# Fitting a nanobody to the helix and loop of a putative Se/S carrier domain

A surface that mixes charged side chains, hydrophobic patches and exposed backbone poses a chemical problem: a binder must cover the nonpolar parts while replacing the hydrogen bonds that polar groups otherwise make with water. The site studied here was such a surface, on the putative Se/S carrier protein-like domain-containing protein from Acetoanaerobium. All structures and effects on binding were computed rather than measured.

Target sequence, possibly one domain of the protein: MYVISFASTHHAMFAEQMLKKADIKIMVIPTPRQIDKSCGISIKFNGTLMDKVIEVMEKYNIDVKGIFEIMPDLSVVVHYPK

Starting nanobody: QLQLVESGGGLVQAGGSLRLSCTASGFSVLMGWFRQGPGKEREFVASIYAIRGTTNYADSVKGRFTISRDNAKNTLYLQMNSLKSEDTAVYYCAAPRPGRPVTLTSPDDVAYWGKGTRVTVSS

Backbone model:
């Protein structure tokens, strides 16, 4: 499972708006306990969409706190920051 | 409001090297460097994105300058090698306003400027 966390709820809501505008399939979820607690909501997306998601975040200069992969065994791979 | 503070400017001989630093008071996904030479307008030098580290360079500096960043320290760097007298300028750290789809390749894209640091390349 791939998840983006944000510095604030405002950043998360703006990111949702821009991703939907770009026709990128996403889901807004409560931030999983396994990752950063800086914002109570996060965006879940399919990992095959990683490049498109990052392109939107960069295009609109959206303050992304982190990008994480939560494995089936509940371990976390940190894709960003590196 | 994002604050940007440059350092590392100075006097260097042609062919020499210098490293500039810019400390930011907060995070910006896109950051870059501009410069203003004597009697000239501010011009784009280089930019870098935080997530993938994608870089862009002005043609006049490609192969000689390297932009990098340390996201944990909110710090932007410019490594300048093979310096020429034409590189003499005040160098500015720059960032755009969040939510604007810009590439930070024009001064009009910039919302936050640093104070500038002077680089003088002597022959």
């Amino acid at each position: 499972m791939y998840v983006i966390s944000f510095a604030s709820t405002h950043h998360a809501m703006f990111a949702e708006q821009m991703l939907k505008k770009a026709d990128i399939k996403i889901m807004v979820i409560p931030t999983p306990r396994q990752i950063d607690k800086s914002c109570g909501i996060s965006i879940k997306f399919n990992g095959t969409l990683m490049d498109k998601v990052i392109e939107v975040m960069e295009k609109y200069n959206i303050d992304v706190k982190g990008i994480f992969e939560i494995m089936p065994d509940l371990s976390v791979v940190v894709h960003y920051p590196k | 409001q994002l604050q940007l503070v440059e350092s590392g400017g100075g006097l260097v001989q042609a062919g020499g090297s210098l490293r500039l630093s810019c400390t930011a008071s907060g995070f910006s996904v896109l950051m870059g460097w501009f410069r203003q030479g004597p009697g000239k307008e501010r011009e784009f030098v280089a930019s870098i994105y935080a997530i993938r580290g994608t870089t862009n360079y002005a043609d006049s500096v490609k192969g000689r300058f390297t932009i990098s960043r340390d996201n944990a320290k909110n710090t932007l760097y410019l490594q300048m090698n093979s310096l020429k007298s034409e590189d003499t300028a005040v160098y500015y750290c720059a960032a755009p306003r969040p939510g604007r789809p810009v590439t930070l390749t024009s001064p009009d894209d910039v919302a936050y400027w640093g104070k500038g640091t002077r680089v003088t390349v002597s022959s």

Residues were numbered sequentially along each chain, without an antibody numbering scheme. On the target, the site included a helix bearing D51, I54, E58, K59 and Y60, a loop from N61 to V64, the strand residue Y80, and another helical stretch bearing H10, H11 and F14.

In the starting model, binder Y49, I51 and R52 lay along the helix carrying target E58. Binder F27, V29 and L30 met the target loop, while binder G99 and P101 sat at the helix's end. Each mutation was made on the baseline, meaning the best design so far.

## 1. Y to F at position 49

Changing Y to F at position 49 was predicted to diminish binding sharply. Binder Y49 had rested against target E58, whereas the mutant could not be placed reliably on the target. Phenylalanine lacks only the hydroxyl, which suggested that this group mattered, although the starting model showed no hydrogen bond from it to the target. The starting design remained the baseline.

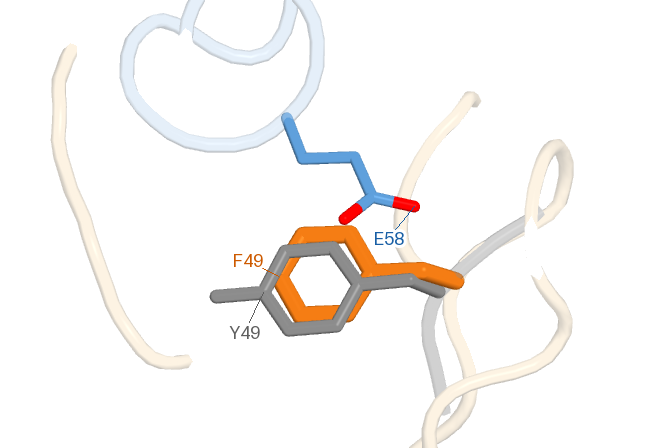
Y to F at position 49 beside target E58, with the old side chain in gray, the new one in orange and target residues in blue. These views use one predicted model apiece and draw its polar contacts as dashes; the description keeps to bonds found in a majority of the models.

## 2. G to L at position 99

The mutation of G to L at position 99 was predicted to boost binding greatly. Glycine had offered only a backbone hydrogen bond to target Y60. Leucine kept it, also bonded to the backbone of target N61, and settled its side chain against target H10, H11, F14 and I62. Covering these rings and aliphatic carbons probably supplied the gain. Elsewhere, binder V29 picked up contact with target D63. This design became the baseline.

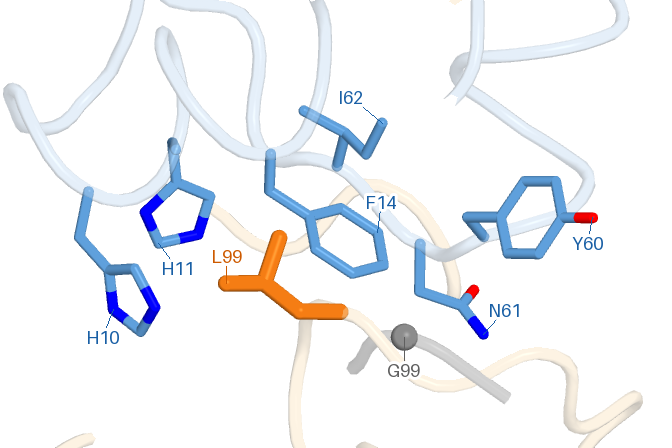
G to L at position 99, with target H10, H11, F14, Y60, N61 and I62.

## 3. Y to H at position 49

A change of Y to H at position 49 was predicted to diminish binding severely. Tyrosine had leaned on target E58, but histidine yielded no dependable model of the complex, so its contacts could not be read. A smaller polar ring was apparently no substitute for the phenol, and Y49 stayed.

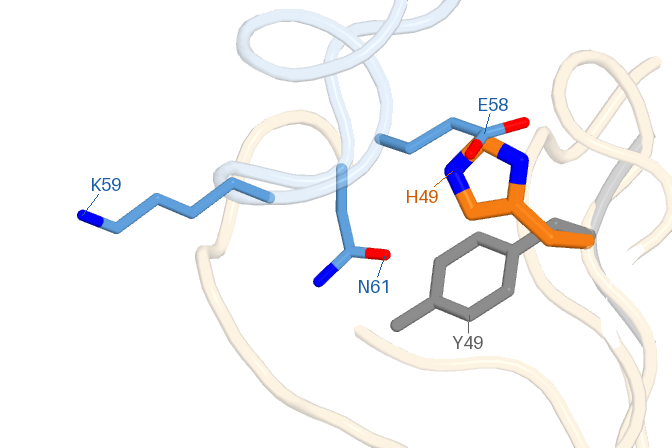
Y to H at position 49, overlaid on the earlier design's pose, with target E58, K59 and N61.

## 4. P to Y at position 101

Predicted binding was essentially unchanged by P to Y at position 101. Proline had touched target Y60, and tyrosine reached target K59 as well. Meanwhile, binder residues 28 to 30 formed hydrogen bonds to target N61, and binder V29 let go of target D63. The extra surface and rearranged bonds brought no net benefit, so the baseline kept proline.

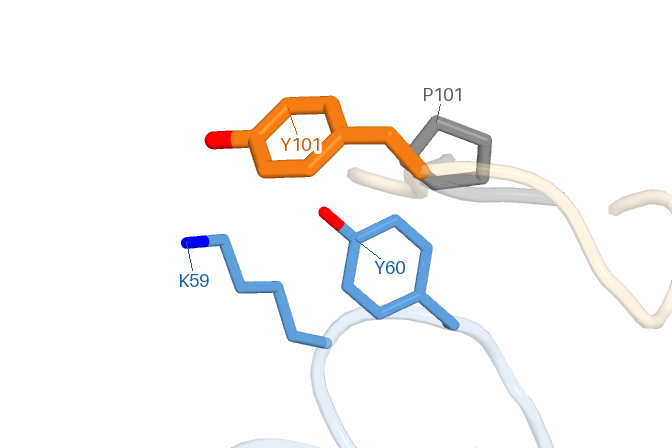
P to Y at position 101, beside target K59 and Y60.

## 5. L to D at position 99

Mutating L to D at position 99 was predicted to diminish binding strongly. Aspartate preserved the backbone bonds to target Y60 and N61, still touched F14 and formed a hydrogen bond to H11, but it lost leucine's packing against target H10, H11 and I62. The new bond probably could not repay the lost nonpolar contact and the cost of stripping water from a carboxylate. Leucine was retained.

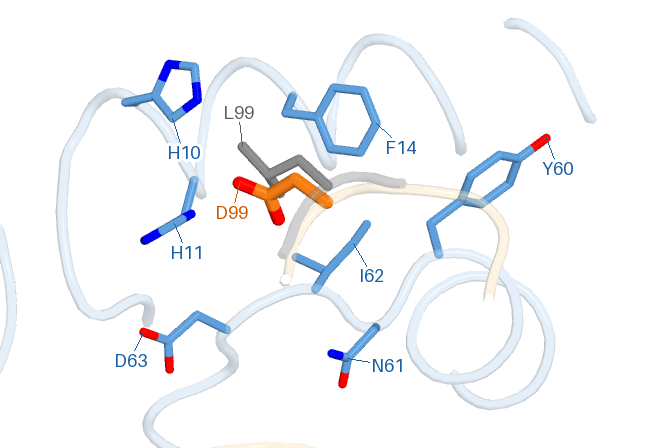
L to D at position 99, among target residues including H10, H11, F14 and I62.

## 6. L to P at position 30

The substitution of L to P at position 30 was predicted to diminish binding. Leucine had lain against target N61, which proline only grazed, and neighboring binder V29 lost its contacts with target E58 and D63. Proline restricts the backbone and removes its amide hydrogen, so it may have distorted this stretch of the binder. The mutation was dropped.

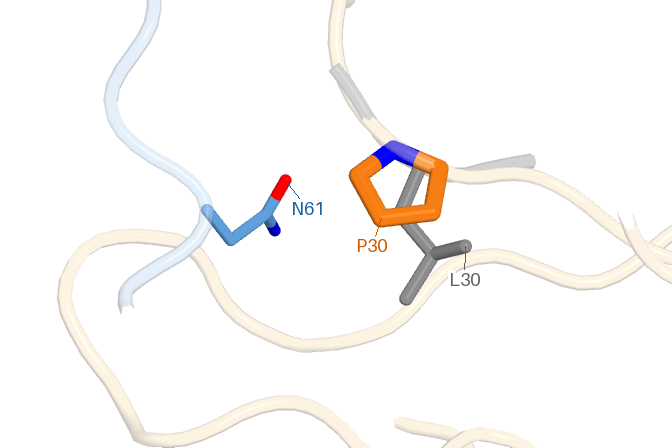
L to P at position 30, next to target N61.

## 7. R to I at position 100

With R to I at position 100, predicted binding stayed about level. Both residues used their backbone to form hydrogen bonds with target Y60 and N61. That probably explained why exchanging a long cation for a branched hydrocarbon mattered so little. The baseline kept arginine.

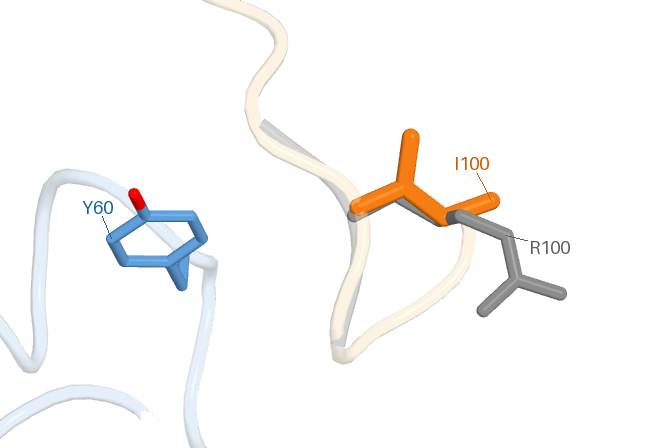
R to I at position 100, with target Y60.

## 8. V to N at position 29

Changing V to N at position 29 was predicted to boost binding. Valine had sat against the acidic target residues E58 and D63. Asparagine kept the backbone hydrogen bond to D63, while its side chain lay against target N61 and formed a hydrogen bond with it. An amide, able both to donate and to accept, plausibly suited these polar surroundings better than methyl groups. N29 joined L99 in the baseline.

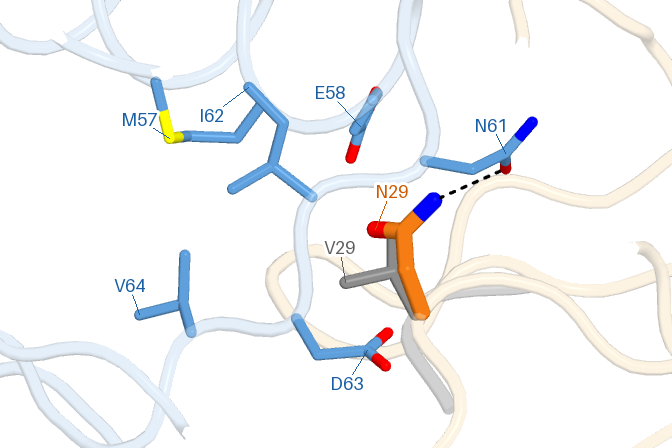
V to N at position 29, with target residues including E58, N61 and D63.

## 9. R to N at position 52

The mutation of R to N at position 52 was predicted to diminish binding drastically. Arginine had formed a salt bridge with target D51 and lain along target I54. With asparagine, no trustworthy arrangement of the complex emerged. A short, neutral side chain presumably lacked the reach and charge to serve this acidic part of the helix. R52 stayed.

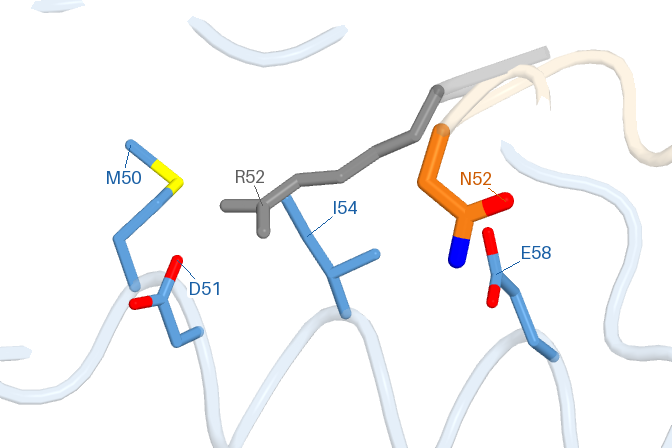
R to N at position 52, overlaid on the earlier design's pose, with target M50, D51, I54 and E58.

## 10. P to L at position 96

Switching P to L at position 96 was predicted to diminish binding greatly. Proline had scarcely met target N61, whereas leucine made a backbone hydrogen bond to it. However, binder N29 and V102 lost their own bonds to that residue. Proline's value may have lain in shaping the binder loop, which would explain how a residue with so little contact could matter. The baseline was unchanged.

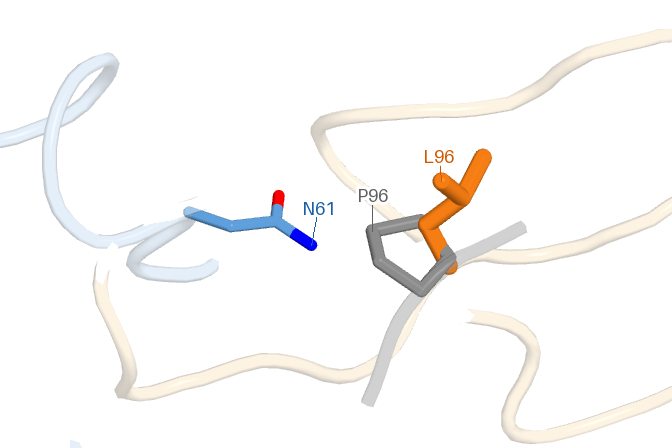
P to L at position 96, near target N61.

## 11. P to W at position 101

A change of P to W at position 101 was predicted to diminish binding. Like tyrosine earlier, tryptophan added target K59 to proline's contact with target Y60. Here binder N29 also lost its side-chain hydrogen bond to target N61. The bulkier ring may have nudged the interface, although the two aromatics were tested on different baselines and their own contacts did not distinguish them. Proline was kept.

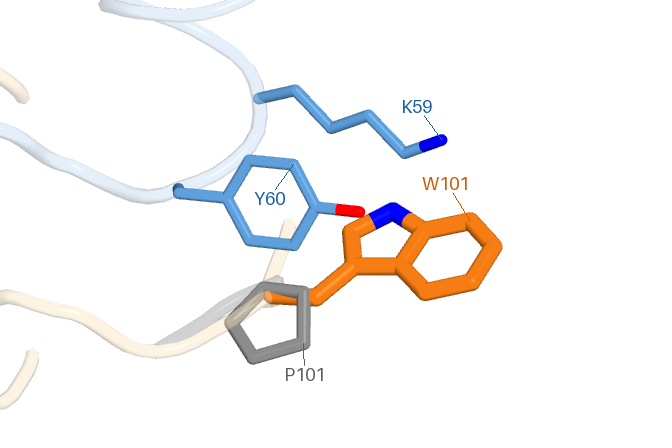
P to W at position 101, beside target K59 and Y60.

## 12. S to G at position 28

Mutating S to G at position 28 made little difference to predicted binding. Serine and glycine each only brushed target D63, so the hydroxyl seemed to contribute little at this edge of the interface. The mutation was not carried forward.

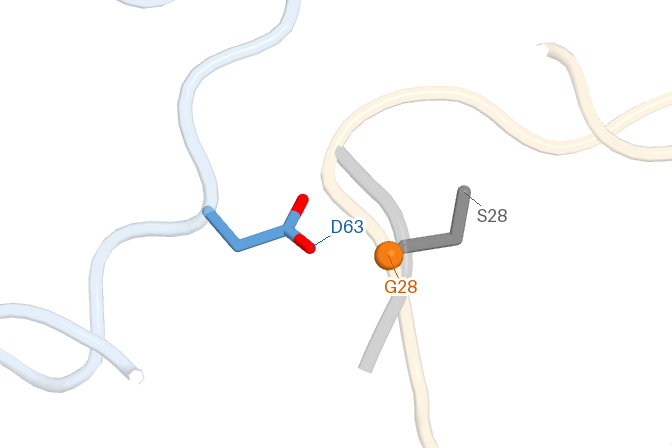
S to G at position 28, with target D63.

## 13. Y to G at position 49

The substitution of Y to G at position 49 was predicted to diminish binding steeply. Glycine gave up nearly all of tyrosine's contact with target E58, and binder N29, R100 and V102 lost hydrogen bonds to target N61. Together with the phenylalanine and histidine designs, this suggested that the position needed the whole phenol, both ring and hydroxyl. Tyrosine remained in the baseline.

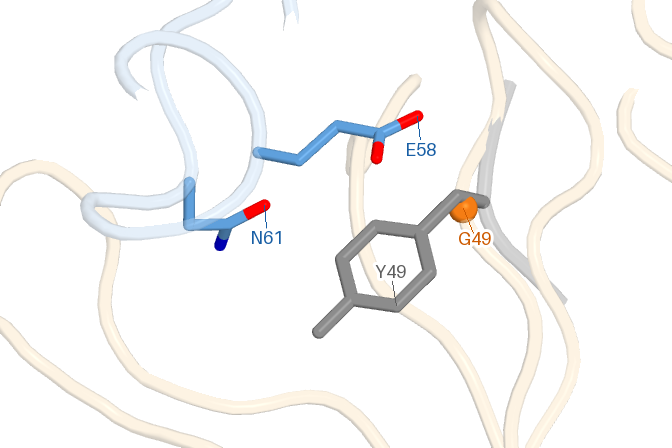
Y to G at position 49, with target E58 and N61.

## 14. P to D at position 96

Changing P to D at position 96 was predicted to diminish binding strongly. Like leucine, aspartate replaced proline's glancing contact with a backbone hydrogen bond to target N61. Binder N29 traded its existing hydrogen bonds for others, and binder R100 lost its bond to target N61. Similar losses from a hydrophobic and a charged residue pointed to the missing proline ring as the likely cause. P96 was retained.

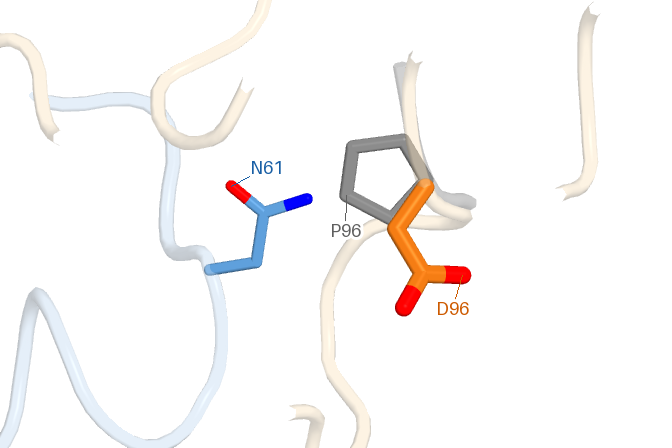
P to D at position 96, near target N61.

## 15. R to K at position 100

Predicted binding held steady after R to K at position 100. Lysine reproduced arginine's backbone hydrogen bonds to target Y60 and N61, as isoleucine had. This supported the view that the position worked through its main chain. The baseline did not change.

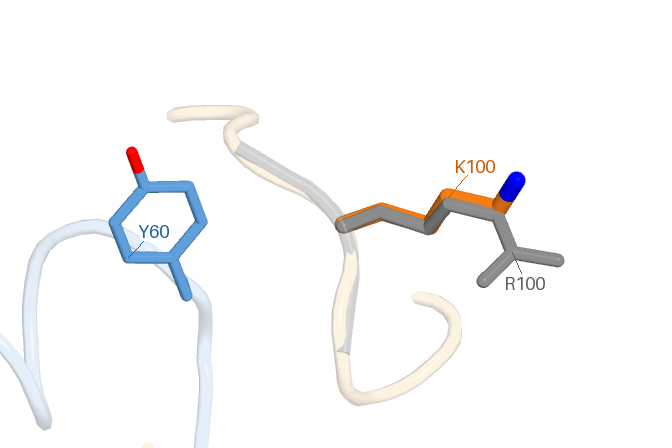
R to K at position 100, with target Y60.

## 16. R to P at position 97

The mutation of R to P at position 97 was predicted to leave binding about the same. Arginine had hardly reached target N61, while proline's backbone formed a hydrogen bond to it. Binder S28 and the backbone of binder N29 also gained bonds to N61, but the N29 side chain and binder L99 lost theirs, and N29 released target D63. These exchanges may have balanced out, so losing the N29 side-chain bond was not always costly. Arginine stayed.

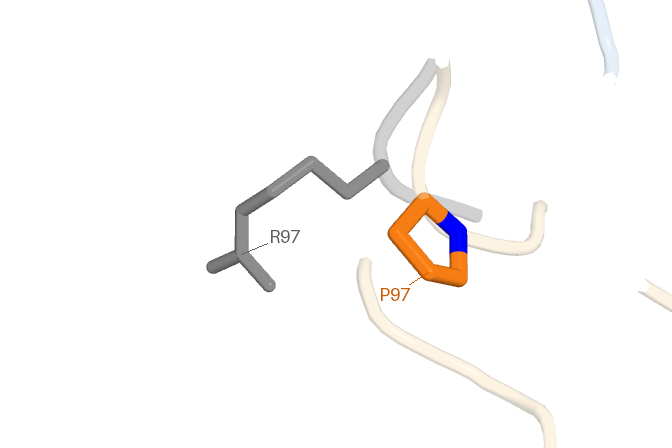
R to P at position 97, with no target residue close enough to be drawn.

## 17. L to W at position 99

Switching L to W at position 99 was predicted to diminish binding sharply. Like leucine, tryptophan met target H10, H11, F14 and I62 and bonded to the backbone of target Y60 and N61, so its own contacts did not explain the loss. Elsewhere, binder N29, R100 and V102 lost hydrogen bonds to target N61. The indole was perhaps too large to fit without displacing its neighbors. Leucine was kept.

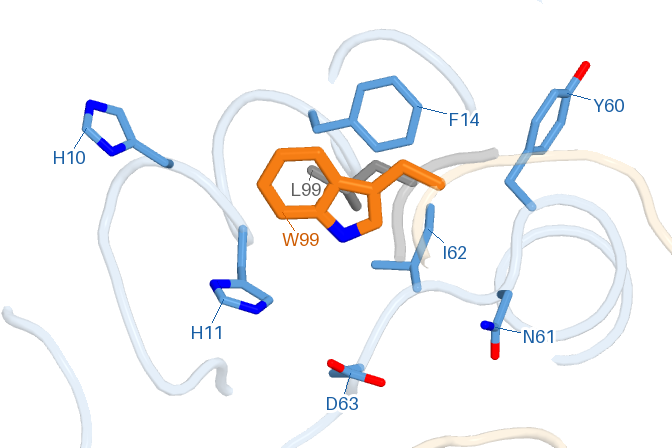
L to W at position 99, among target residues including H10, H11, F14 and I62.

## The final design and what the target favored

The best design overall was design 8, which combined G to L at position 99 with V to N at position 29. Together these mutations were predicted to boost binding greatly over the start, and the interface was modelled with confidence.

Final nanobody: QLQLVESGGGLVQAGGSLRLSCTASGFSNLMGWFRQGPGKEREFVASIYAIRGTTNYADSVKGRFTISRDNAKNTLYLQMNSLKSEDTAVYYCAAPRPLRPVTLTSPDDVAYWGKGTRVTVSS

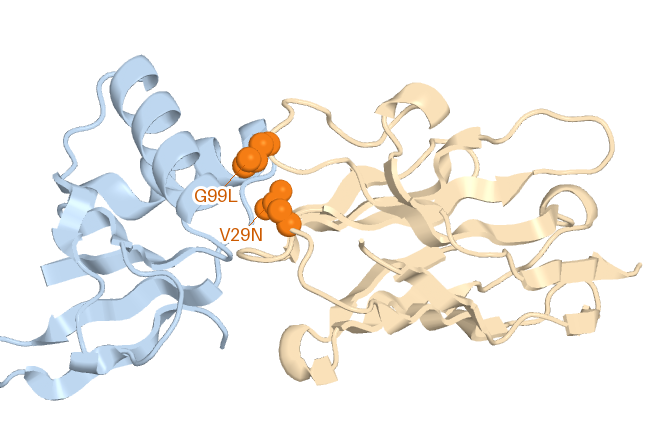
The whole final complex, with the target in pale blue, the binder in pale orange and the side chains that differ from the start as orange spheres.

The predictions favored a medium-sized hydrophobic side chain at binder position 99, where leucine covered target H10, H11, F14 and I62. Around target N61 they favored hydrogen bonding, from asparagine at binder position 29 and the backbone of binder residues 99, 100 and 102. Along the acidic helix, they favored tyrosine at binder position 49 against target E58, and arginine at 52 paired with target D51. Binder I51 covered target I54, V64 and Y80, but was never varied.

Binder positions 28, 97 and 100 tolerated the replacements tried, and 101 accepted tyrosine, all without gain. The predictions favored keeping proline at 96, probably for loop shape, and avoiding proline at 30, tryptophan at 101, a short neutral residue at 52 and any trimming of the phenol at 49. At position 99, they favored filling the hydrophobic patch while avoiding both a negative charge and an oversized ring.